# Substitutions in a minibinder against a BFN domain-containing protein

The target was a BFN domain-containing protein from Actinomycetota, possibly a single domain of it.

Target sequence: MDETAERDVAALEAEAPPALDDPAAGPASEVASPSGADSGPGESQGEAPEAVVLRVMHFESVLYDLADPSPYVHLQEAESPFRYLAIPVATVDAIAVHAAHIQVTGRRPTTHELLAGALARARVDVIAARIVRYESGVFFAELDLMTPHGREVLDCRASDALALALRQSVPAPILCAEEVLQAYYT

Starting binder sequence: MNREKLKEAFKELLRGARDILEGLDTEENIEKYAEENVEAQMEIFGLEDDEELDKYDIEKLKIEGIEEDKDGKPDLKVKVFMKPKEQ

The predicted pose of the binder on its target:
């Protein structure tokens, strides 16, 4: 094993998720999204459009925890309060996400490389990977696509959404719904 | 034994990298490279034998990189976190 000699080992321990005793009590950030042409029912008691608050996440690492012999993809919120998500995935899927993050090319195009290439040739852009629901330990994700015929949203596994977003020539943002973060930390 | 636990963890990670790295098509090679990774970690921690290794709790492995070395051999860069057992 070739060592990555420059990393500060003490800092790595600080990057491990805190013992989830610090609930994500970060202030709710109100990013008005999605934007629509519908602006201005300020005083109306009608239901506001279902604004989904989305948080930008960064890929942090893949960890294989020996107490739980499945790897986790770790994401961290890009802005305060810098909350973490640990997404359990199969090993092959975790490595695919890491490889996408560092733009490693396989012996032949892997499935994610081939799919990203096919989308690009069809003029389909991955606008974002979105983690939209967390239920009973399961993360649900979507790909937000822009196609020649308009915007499309596809359900997919979290690992696939992450890998495809990271395989874009300019990596697409990884977004997480606030309610996912809230549910994860309860 | 901790050697076997660590070796099995490395084998799992190497199997997951099969599509990306050359030379991981056979279990013989996976076993070989996993063993090499265990020995490298023991050197990093200054451990001379399995009895010393067994005095640790192995917590987790972090993937740091995916590459091939100068000879084209698979080199899945992994950092191992372990701490001495209490008592």
């Amino acid at each position: 094993m070739d060592e990555t000699a420059e990393r500060d080992v003490a800092a790595l321990e600080a990057e491990a998720p805190p013992a989830l005793d610090d609930p994500a009590a970060g202030p709710a950030s109100e990013v008005a999204s999605p934007s629509g042409a519908d602006s201005g029912p300020g005083e109306s008691q009608g239901e506001a459009p279902e604004a989904v608050v989305l948080r930008v996440m960064h890929f942090e690492s893949v960890l294989y925890d020996l107490a739980d012999p499945s790897p986790y993809v770790h994401l961290q919120e890009a802005e305060s309060p810098f909350r973490y998500l640990a997404i359990p995935v199969a090993t092959v899927d975790a490595i695919a996400v890491h490889a996408a993050h560092i733009q490693v090319t396989g012996r032949r195009p892997t499935t994610h490389e081939l799919l990203a290439g096919a989308l690009a040739r069809a003029r389909v852009d991955v606008i974002a990977a979105r983690i939209v629901r967390y239920e009973s330990g399961v993360f649900f994700a979507e790909l937000d696509l822009m196609t020649p015929h308009g915007r499309e949203v596809l359900d997919c596994r979290a690992s696939d959404a992450l890998a495809l977003a990271l395989r874009q020539s300019v990596p697409a943002p990884i977004l997480c719904a606030e309610e996912v973060l809230q549910a994860y930390y309860t | 034994m901790n050697r076997e636990k660590l070796k099995e963890a490395f084998k799992e990670l190497l199997r997951g990298a099969r599509d990306i790295l050359e030379g991981l098509d056979t279990e013989e090679n996976i076993e070989k490279y996993a063993e090499e990774n265990v020995e490298a970690q023991m050197e990093i921690f200054g451990l001379e034998d399995d009895e010393e290794l067994d005095k640790y709790d192995i917590e987790k492995l972090k993937i740091e990189g995916i590459e091939e070395d100068k000879d084209g051999k698979p080199d899945l860069k992994v950092k191992v976190f372990m701490k001495p057992k209490e008592q």

Every structure and effect described here came from computational prediction, and none was measured in a laboratory.

## I66→V

In the starting sequence, which served as the working design, I66 of the first strand rested against H98, A99 and I102 on a target helix. Shortening it to valine was predicted to leave binding essentially unchanged. V66 only grazed the target's I95, H98, I102 and V104, and the binder's I63 lost contact with I95. A snug fit at position 66 was apparently dispensable. The substitution was not kept.

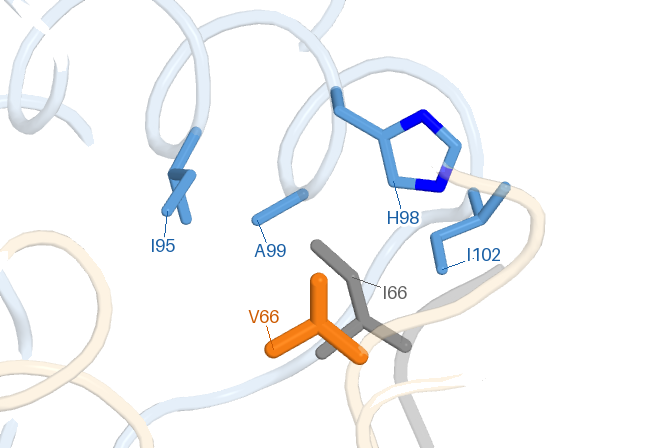
I66→V beside the target's I95, H98, A99 and I102, with the old side chain gray, the new one orange and target residues blue. Only one of the repeated predictions is pictured each time, with dashes for its possible hydrogen bonds; the text follows the consensus of the predictions, so the two can differ.

## L61→S

The binder's L61, in the same strand, was hydrogen-bonded backbone to backbone with the target's Y64. Serine here was predicted to diminish binding sharply and was discarded. The backbone pairing survived, but the binder moved, its I63 leaving the target's I95 and its F81 reaching the target's P17. These contacts did not clearly explain the loss. A small polar residue may have deprived the strand of the hydrophobic support that held it in position.

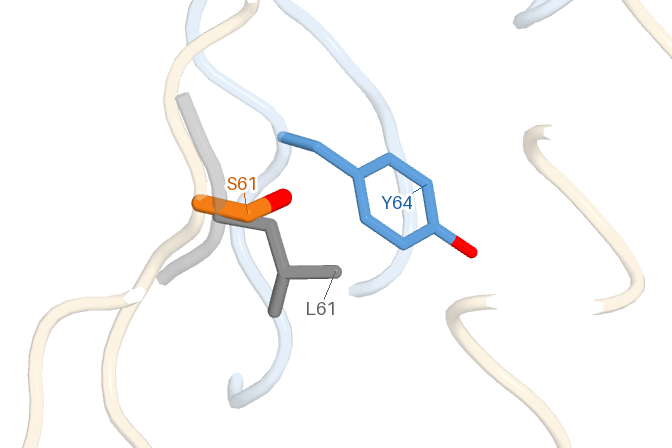
L61→S near the target's Y64, with the old binder superimposed on the new pose.

## R18→D

R18, in the binder's first helix, had no consistent contact with the target. Reversing its charge with aspartate made no appreciable difference to predicted binding. D18 brushed the target's R107, while the binder's K60 hydrogen-bonded to the backbone of target P17 and its F81 met target A16. The new acid probably lay too far out to benefit from the arginine's charge, and the working design retained R18.

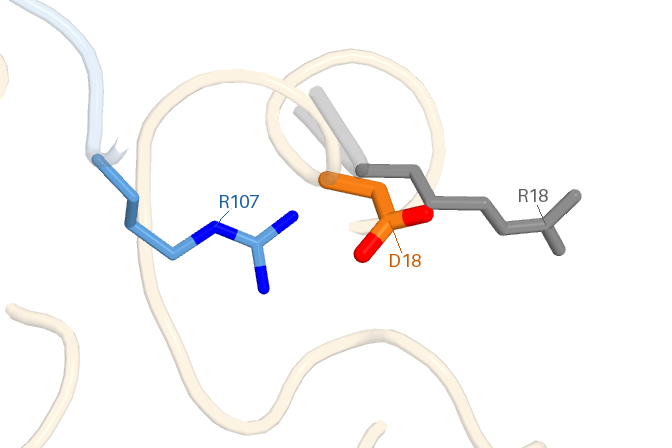
R18→D with the target's R107.

## F10→Y

This variant added a hydroxyl to F10, a first-helix residue of the binder that did not engage the target. Predicted binding held level. Tyrosine also stayed clear, although the binder shifted and its K60 lost the target's L63. The position seemed able to accommodate either ring, and phenylalanine remained.

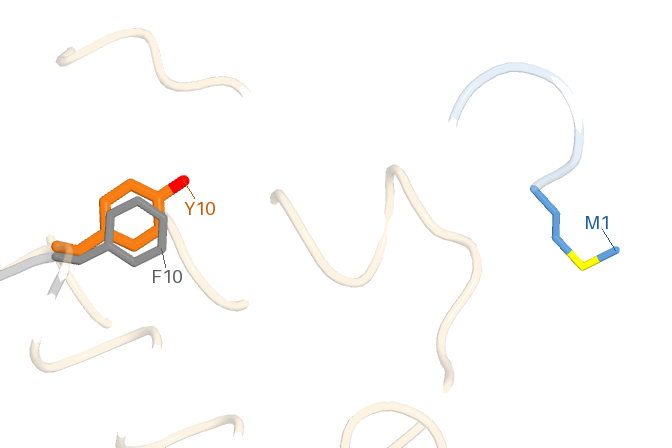
F10→Y with the target's M1.

## I20→V and L61→S

The binder's I20, in the first helix, lightly touched the target's I95, A99, V104 and G106. It became valine, while L61, the backbone partner of target Y64, again became serine. The pair was predicted to diminish binding severely and was dropped. No reliable arrangement of the complex emerged. Because L61→S had caused a large decline alone, it could have accounted for this one, leaving the effect of I20→V unknown.

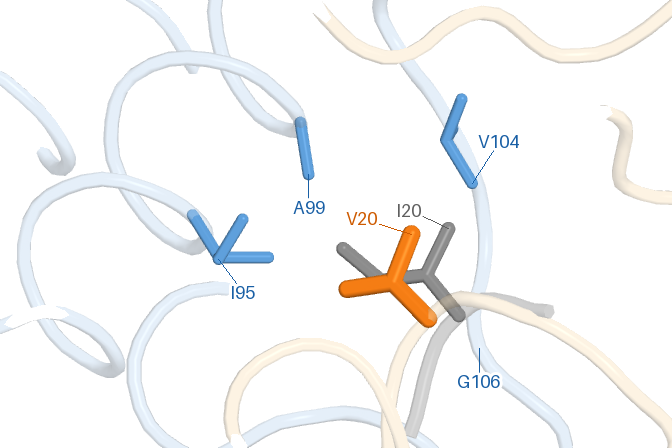
I20→V among the target's I95, A99, V104 and G106.

## I44→R and V78→E

Neither I44, in the binder's second helix, nor V78, in its second strand, was in regular contact with the target. Making them arginine and glutamate brought a steep fall in predicted binding, and both were rejected. The binder could no longer be placed with confidence. Replacing hydrophobic side chains with charges may have disrupted its own core, although the two effects could not be separated.

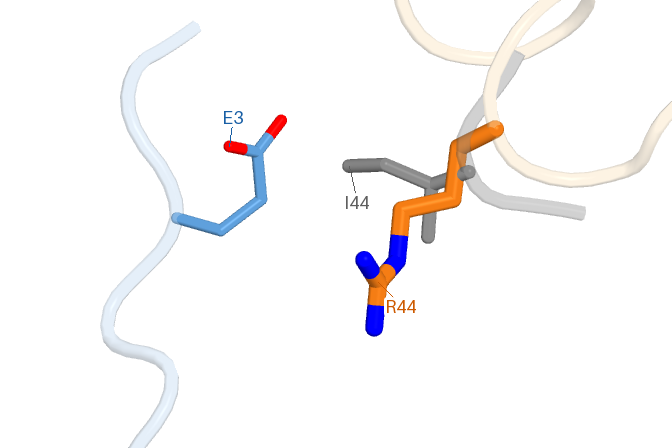
I44→R with the target's E3, the variant superimposed on the earlier design's pose.

## L13→H

From the first helix, the binder's L13 lay against the target's Y64. Histidine was predicted to diminish binding greatly. H13 touched the target's V62, Y64 and I95 and hydrogen-bonded to Y64, but its neighbors rearranged. The binder's L61 and I63 moved against Y64, E12 lost that ring, and I63 left the target's V62 and I95. A polar ring probably suited this hydrophobic patch poorly, despite its additional contacts. Leucine was retained.

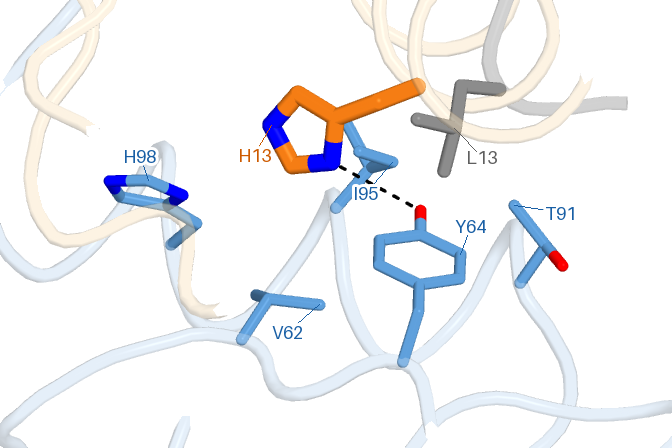
L13→H amid the target's V62, Y64, T91, I95 and H98.

## I66→L

The binder's I66, lying against the target's H98, A99 and I102, was next exchanged for leucine. Binding was predicted to be about the same. L66 settled against the target's I95, H98 and A99, trading one hydrophobic neighbor for another. Together with the valine result, this suggested that the helix surface accepted aliphatic side chains of several shapes. The working design stayed as it was.

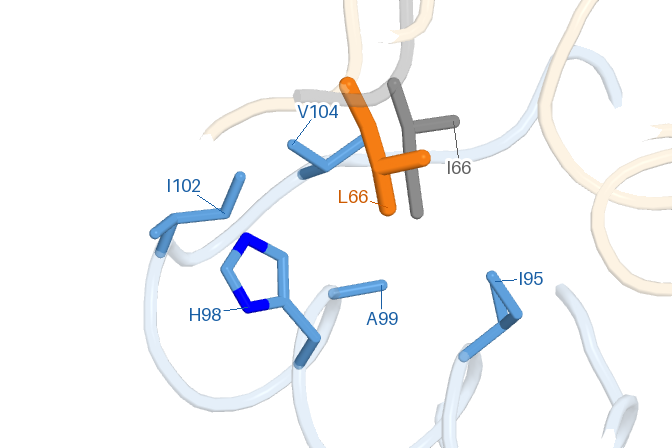
I66→L alongside the target's I95, H98, A99, I102 and V104.

## E12→Q

The binder's E12, in the first helix, contacted the target's Y64 and T91 and hydrogen-bonded to T91. Glutamine, similar in size but uncharged, was predicted to diminish binding by a wide margin. Q12 still touched Y64 but lost T91 entirely, and the binder's L13 came away from Y64. A carboxylate generally accepts hydrogen bonds more strongly than an amide, so glutamate may have anchored the helix through T91. It stayed in the design.

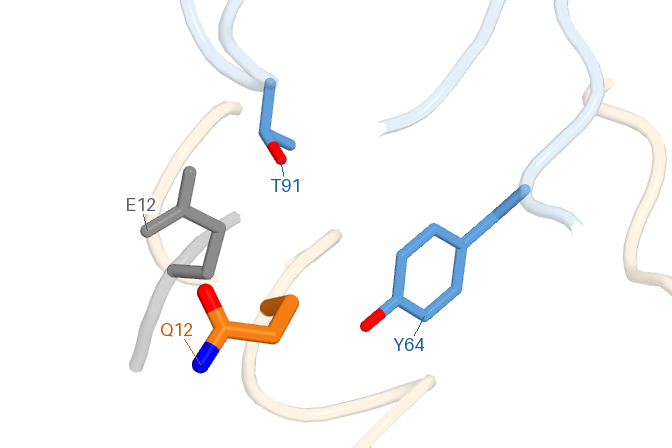
E12→Q with the target's Y64 and T91.

## L61→I and D75→E

Isoleucine replaced the binder's L61, which paired with the backbone of target Y64, and glutamate replaced D75, a second-strand residue without a persistent partner on the target. The combined predicted effect was negligible. I61 preserved the pairing and reached the target's L66, E75 touched the target's T4, and the binder's I63 lost target I95. Unlike serine, isoleucine appeared compatible with position 61, plausibly because it was still hydrophobic. Neither substitution was adopted from this variant.

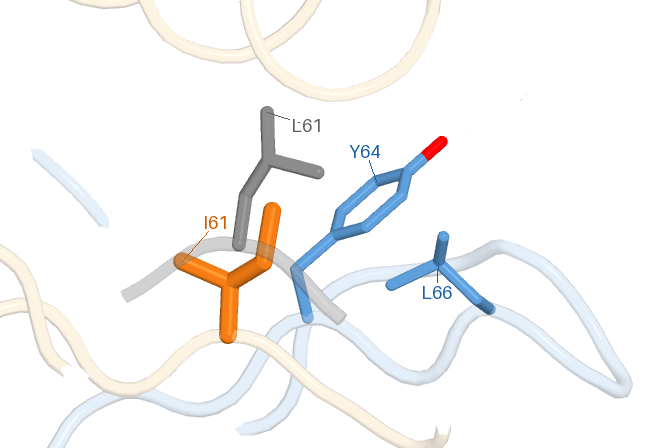
L61→I beside the target's Y64 and L66.

## K62→W

K62, in the binder's first strand, lay across the target's S61 and L63. With tryptophan, predicted binding diminished drastically, so lysine was kept. W62 held both contacts and added the target's P17, while the binder shifted and its I63 lost target I95. That loss had also occurred in neutral variants and was an insufficient explanation. The rigid, bulky ring may have fitted the paired strands less well than a flexible lysine.

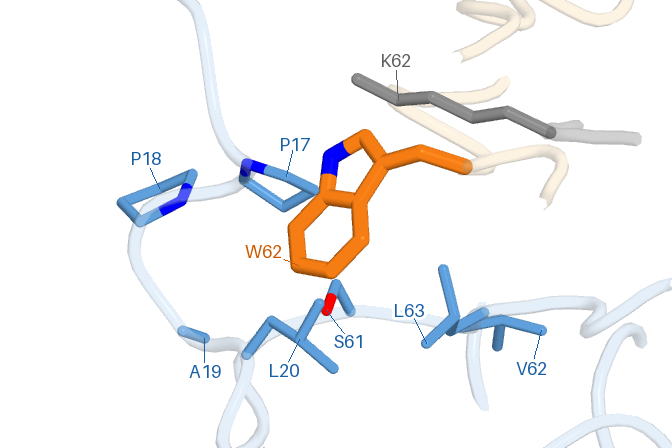
K62→W with the target's P17, P18, A19, L20, S61, V62 and L63.

## L21→W

The binder's L21 sat in the loop after the first helix and made no lasting contact with the target. Tryptophan there was predicted to diminish binding and was set aside. W21 found no target partner either, and the binder's I63 again slipped off target I95. The contacts gave no clear cause, though the extra bulk could have disturbed the binder's own packing.

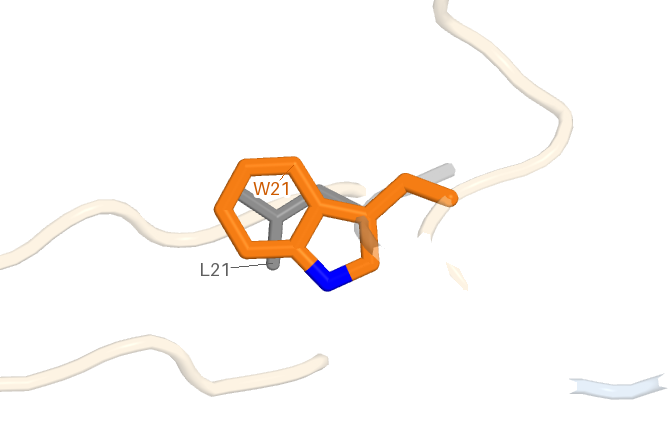
L21→W, with no target residue near enough to be drawn.

## N37→M

N37, in the binder's second helix, lay outside the interface. Methionine neither boosted nor diminished predicted binding to any notable degree. It too remained off the target, although a shift brought the binder's L61 against target Y64. Polarity here seemed to matter little, and asparagine was left in place.

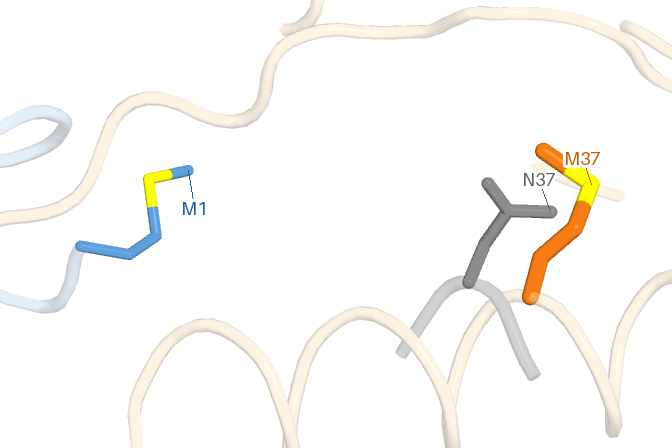
N37→M with the target's M1.

## D19→P and L61→I

The binder's D19, in the first helix, made glancing contact with the target's G106, R107 and T110. It became proline, while L61, paired with target Y64, became isoleucine. This combination was predicted to boost binding and became the working design.

In the repositioned binder, P19 rested on the target's V92, and I61 touched target L66 while keeping its backbone pairing. The binder's E64 also gained a backbone hydrogen bond to target H98, and its E68 formed a salt bridge with target R107. Proline's nonpolar ring plausibly suited V92. The earlier neutral variant containing L61→I hinted that proline mattered, but neither substitution was tested alone, so the credit belonged to the pair.

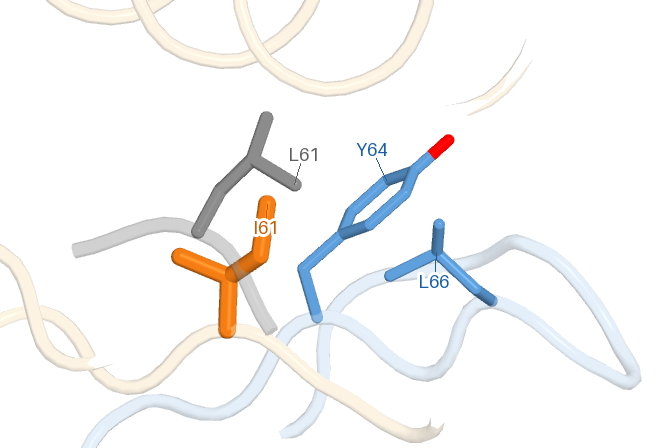
L61→I with the target's Y64 and L66.

## F45→Y

In the working design, F45 of the second helix contacted A5, R7 and V9 near the target's N-terminus and made a backbone hydrogen bond to R7. Tyrosine left predicted binding much as it was. Y45 maintained none of those contacts, suggesting that this segment of the target contributed little. The substitution was not carried forward.

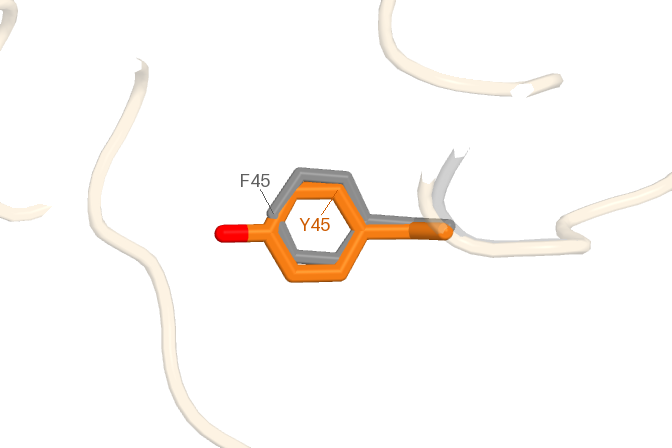
F45→Y, with the old binder superimposed on the new pose and no target residue near enough to be drawn.

## G72→Q and V78→I

Both substitutions fell in the binder's second strand, where G72 skimmed the target's R107 and V78 stood apart from the target. Together they were predicted to diminish binding and were rejected. Q72 still only skimmed R107, I78 gained no partner, and the binder's E64 lost its backbone hydrogen bond to target H98. Losing glycine's flexibility or adding bulk at position 78 might have strained the fold, but the contacts did not identify a cause.

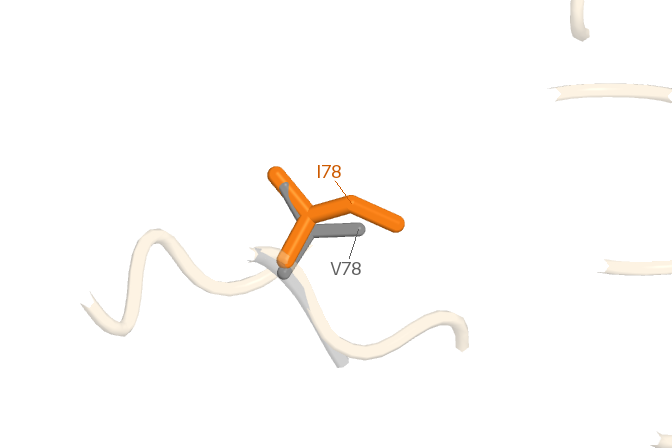
V78→I, with the old binder superimposed on the new pose and no target residue near enough to be drawn.

## I58→L

The binder's I58, in the first strand, leaned on the target's L66. Moving its branch point by substituting leucine was predicted to boost binding, and the change joined the working design. L58 kept the contact, and the binder settled so that its L6, in place of its A9, met target L66. Leucine may have allowed a better hydrophobic fit around that residue. The hydrogen bond from the binder's E64 to target H98 disappeared here too, so it was evidently not essential.

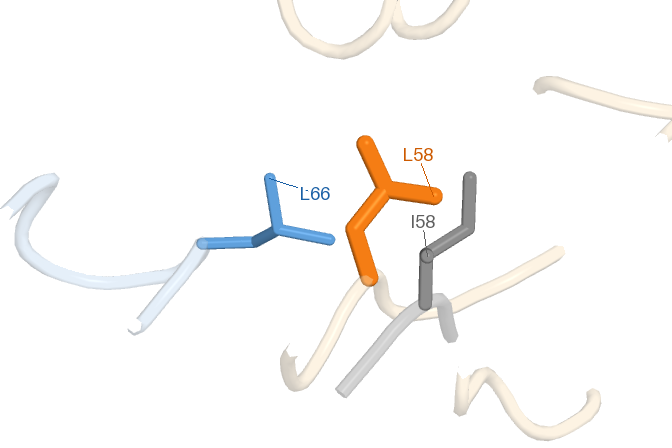
I58→L against the target's L66.

## The resulting design

The best design overall carried D19→P, I58→L and L61→I. It was predicted to bind better than the starting sequence, with a confidently modelled interface.

Final binder sequence: MNREKLKEAFKELLRGARPILEGLDTEENIEKYAEENVEAQMEIFGLEDDEELDKYDLEKIKIEGIEEDKDGKPDLKVKVFMKPKEQ

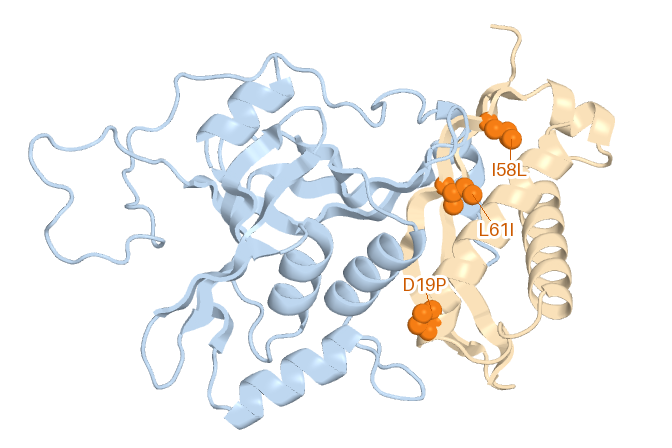
The final complex, with the target pale blue, the binder pale orange and the side chains that differ from the start as orange spheres.

## What the predictions favored for this target

The predictions favored a binder strand paired with the target's own, with backbone hydrogen bonds joining binder positions 59, 61 and 63 to target L66, Y64 and V62, respectively. Aliphatic side chains surrounded this pairing. The binder's L6, L58 and I61 gathered around target L66, its A9 and L13 covered target Y64, and its I63 met target V62, I95 and H98. Binder position 66, against the target helix, tolerated isoleucine, leucine or valine.

Among the binder's polar residues, glutamate was favored over glutamine at position 12, where it hydrogen-bonded to target T91, and lysine over tryptophan at 62, across target S61 and L63. Proline at 19, against target V92, was favored in combination with I61.

The predictions argued against serine or histidine in place of the binder's leucines at 61 and 13, respectively, and against tryptophan at 21. They also disfavored charging positions 44 and 78 together, or combining G72→Q with V78→I. Additional contacts were no guarantee of better predicted binding, and the gains came from modest changes to nonpolar packing near the target's L66 and V92.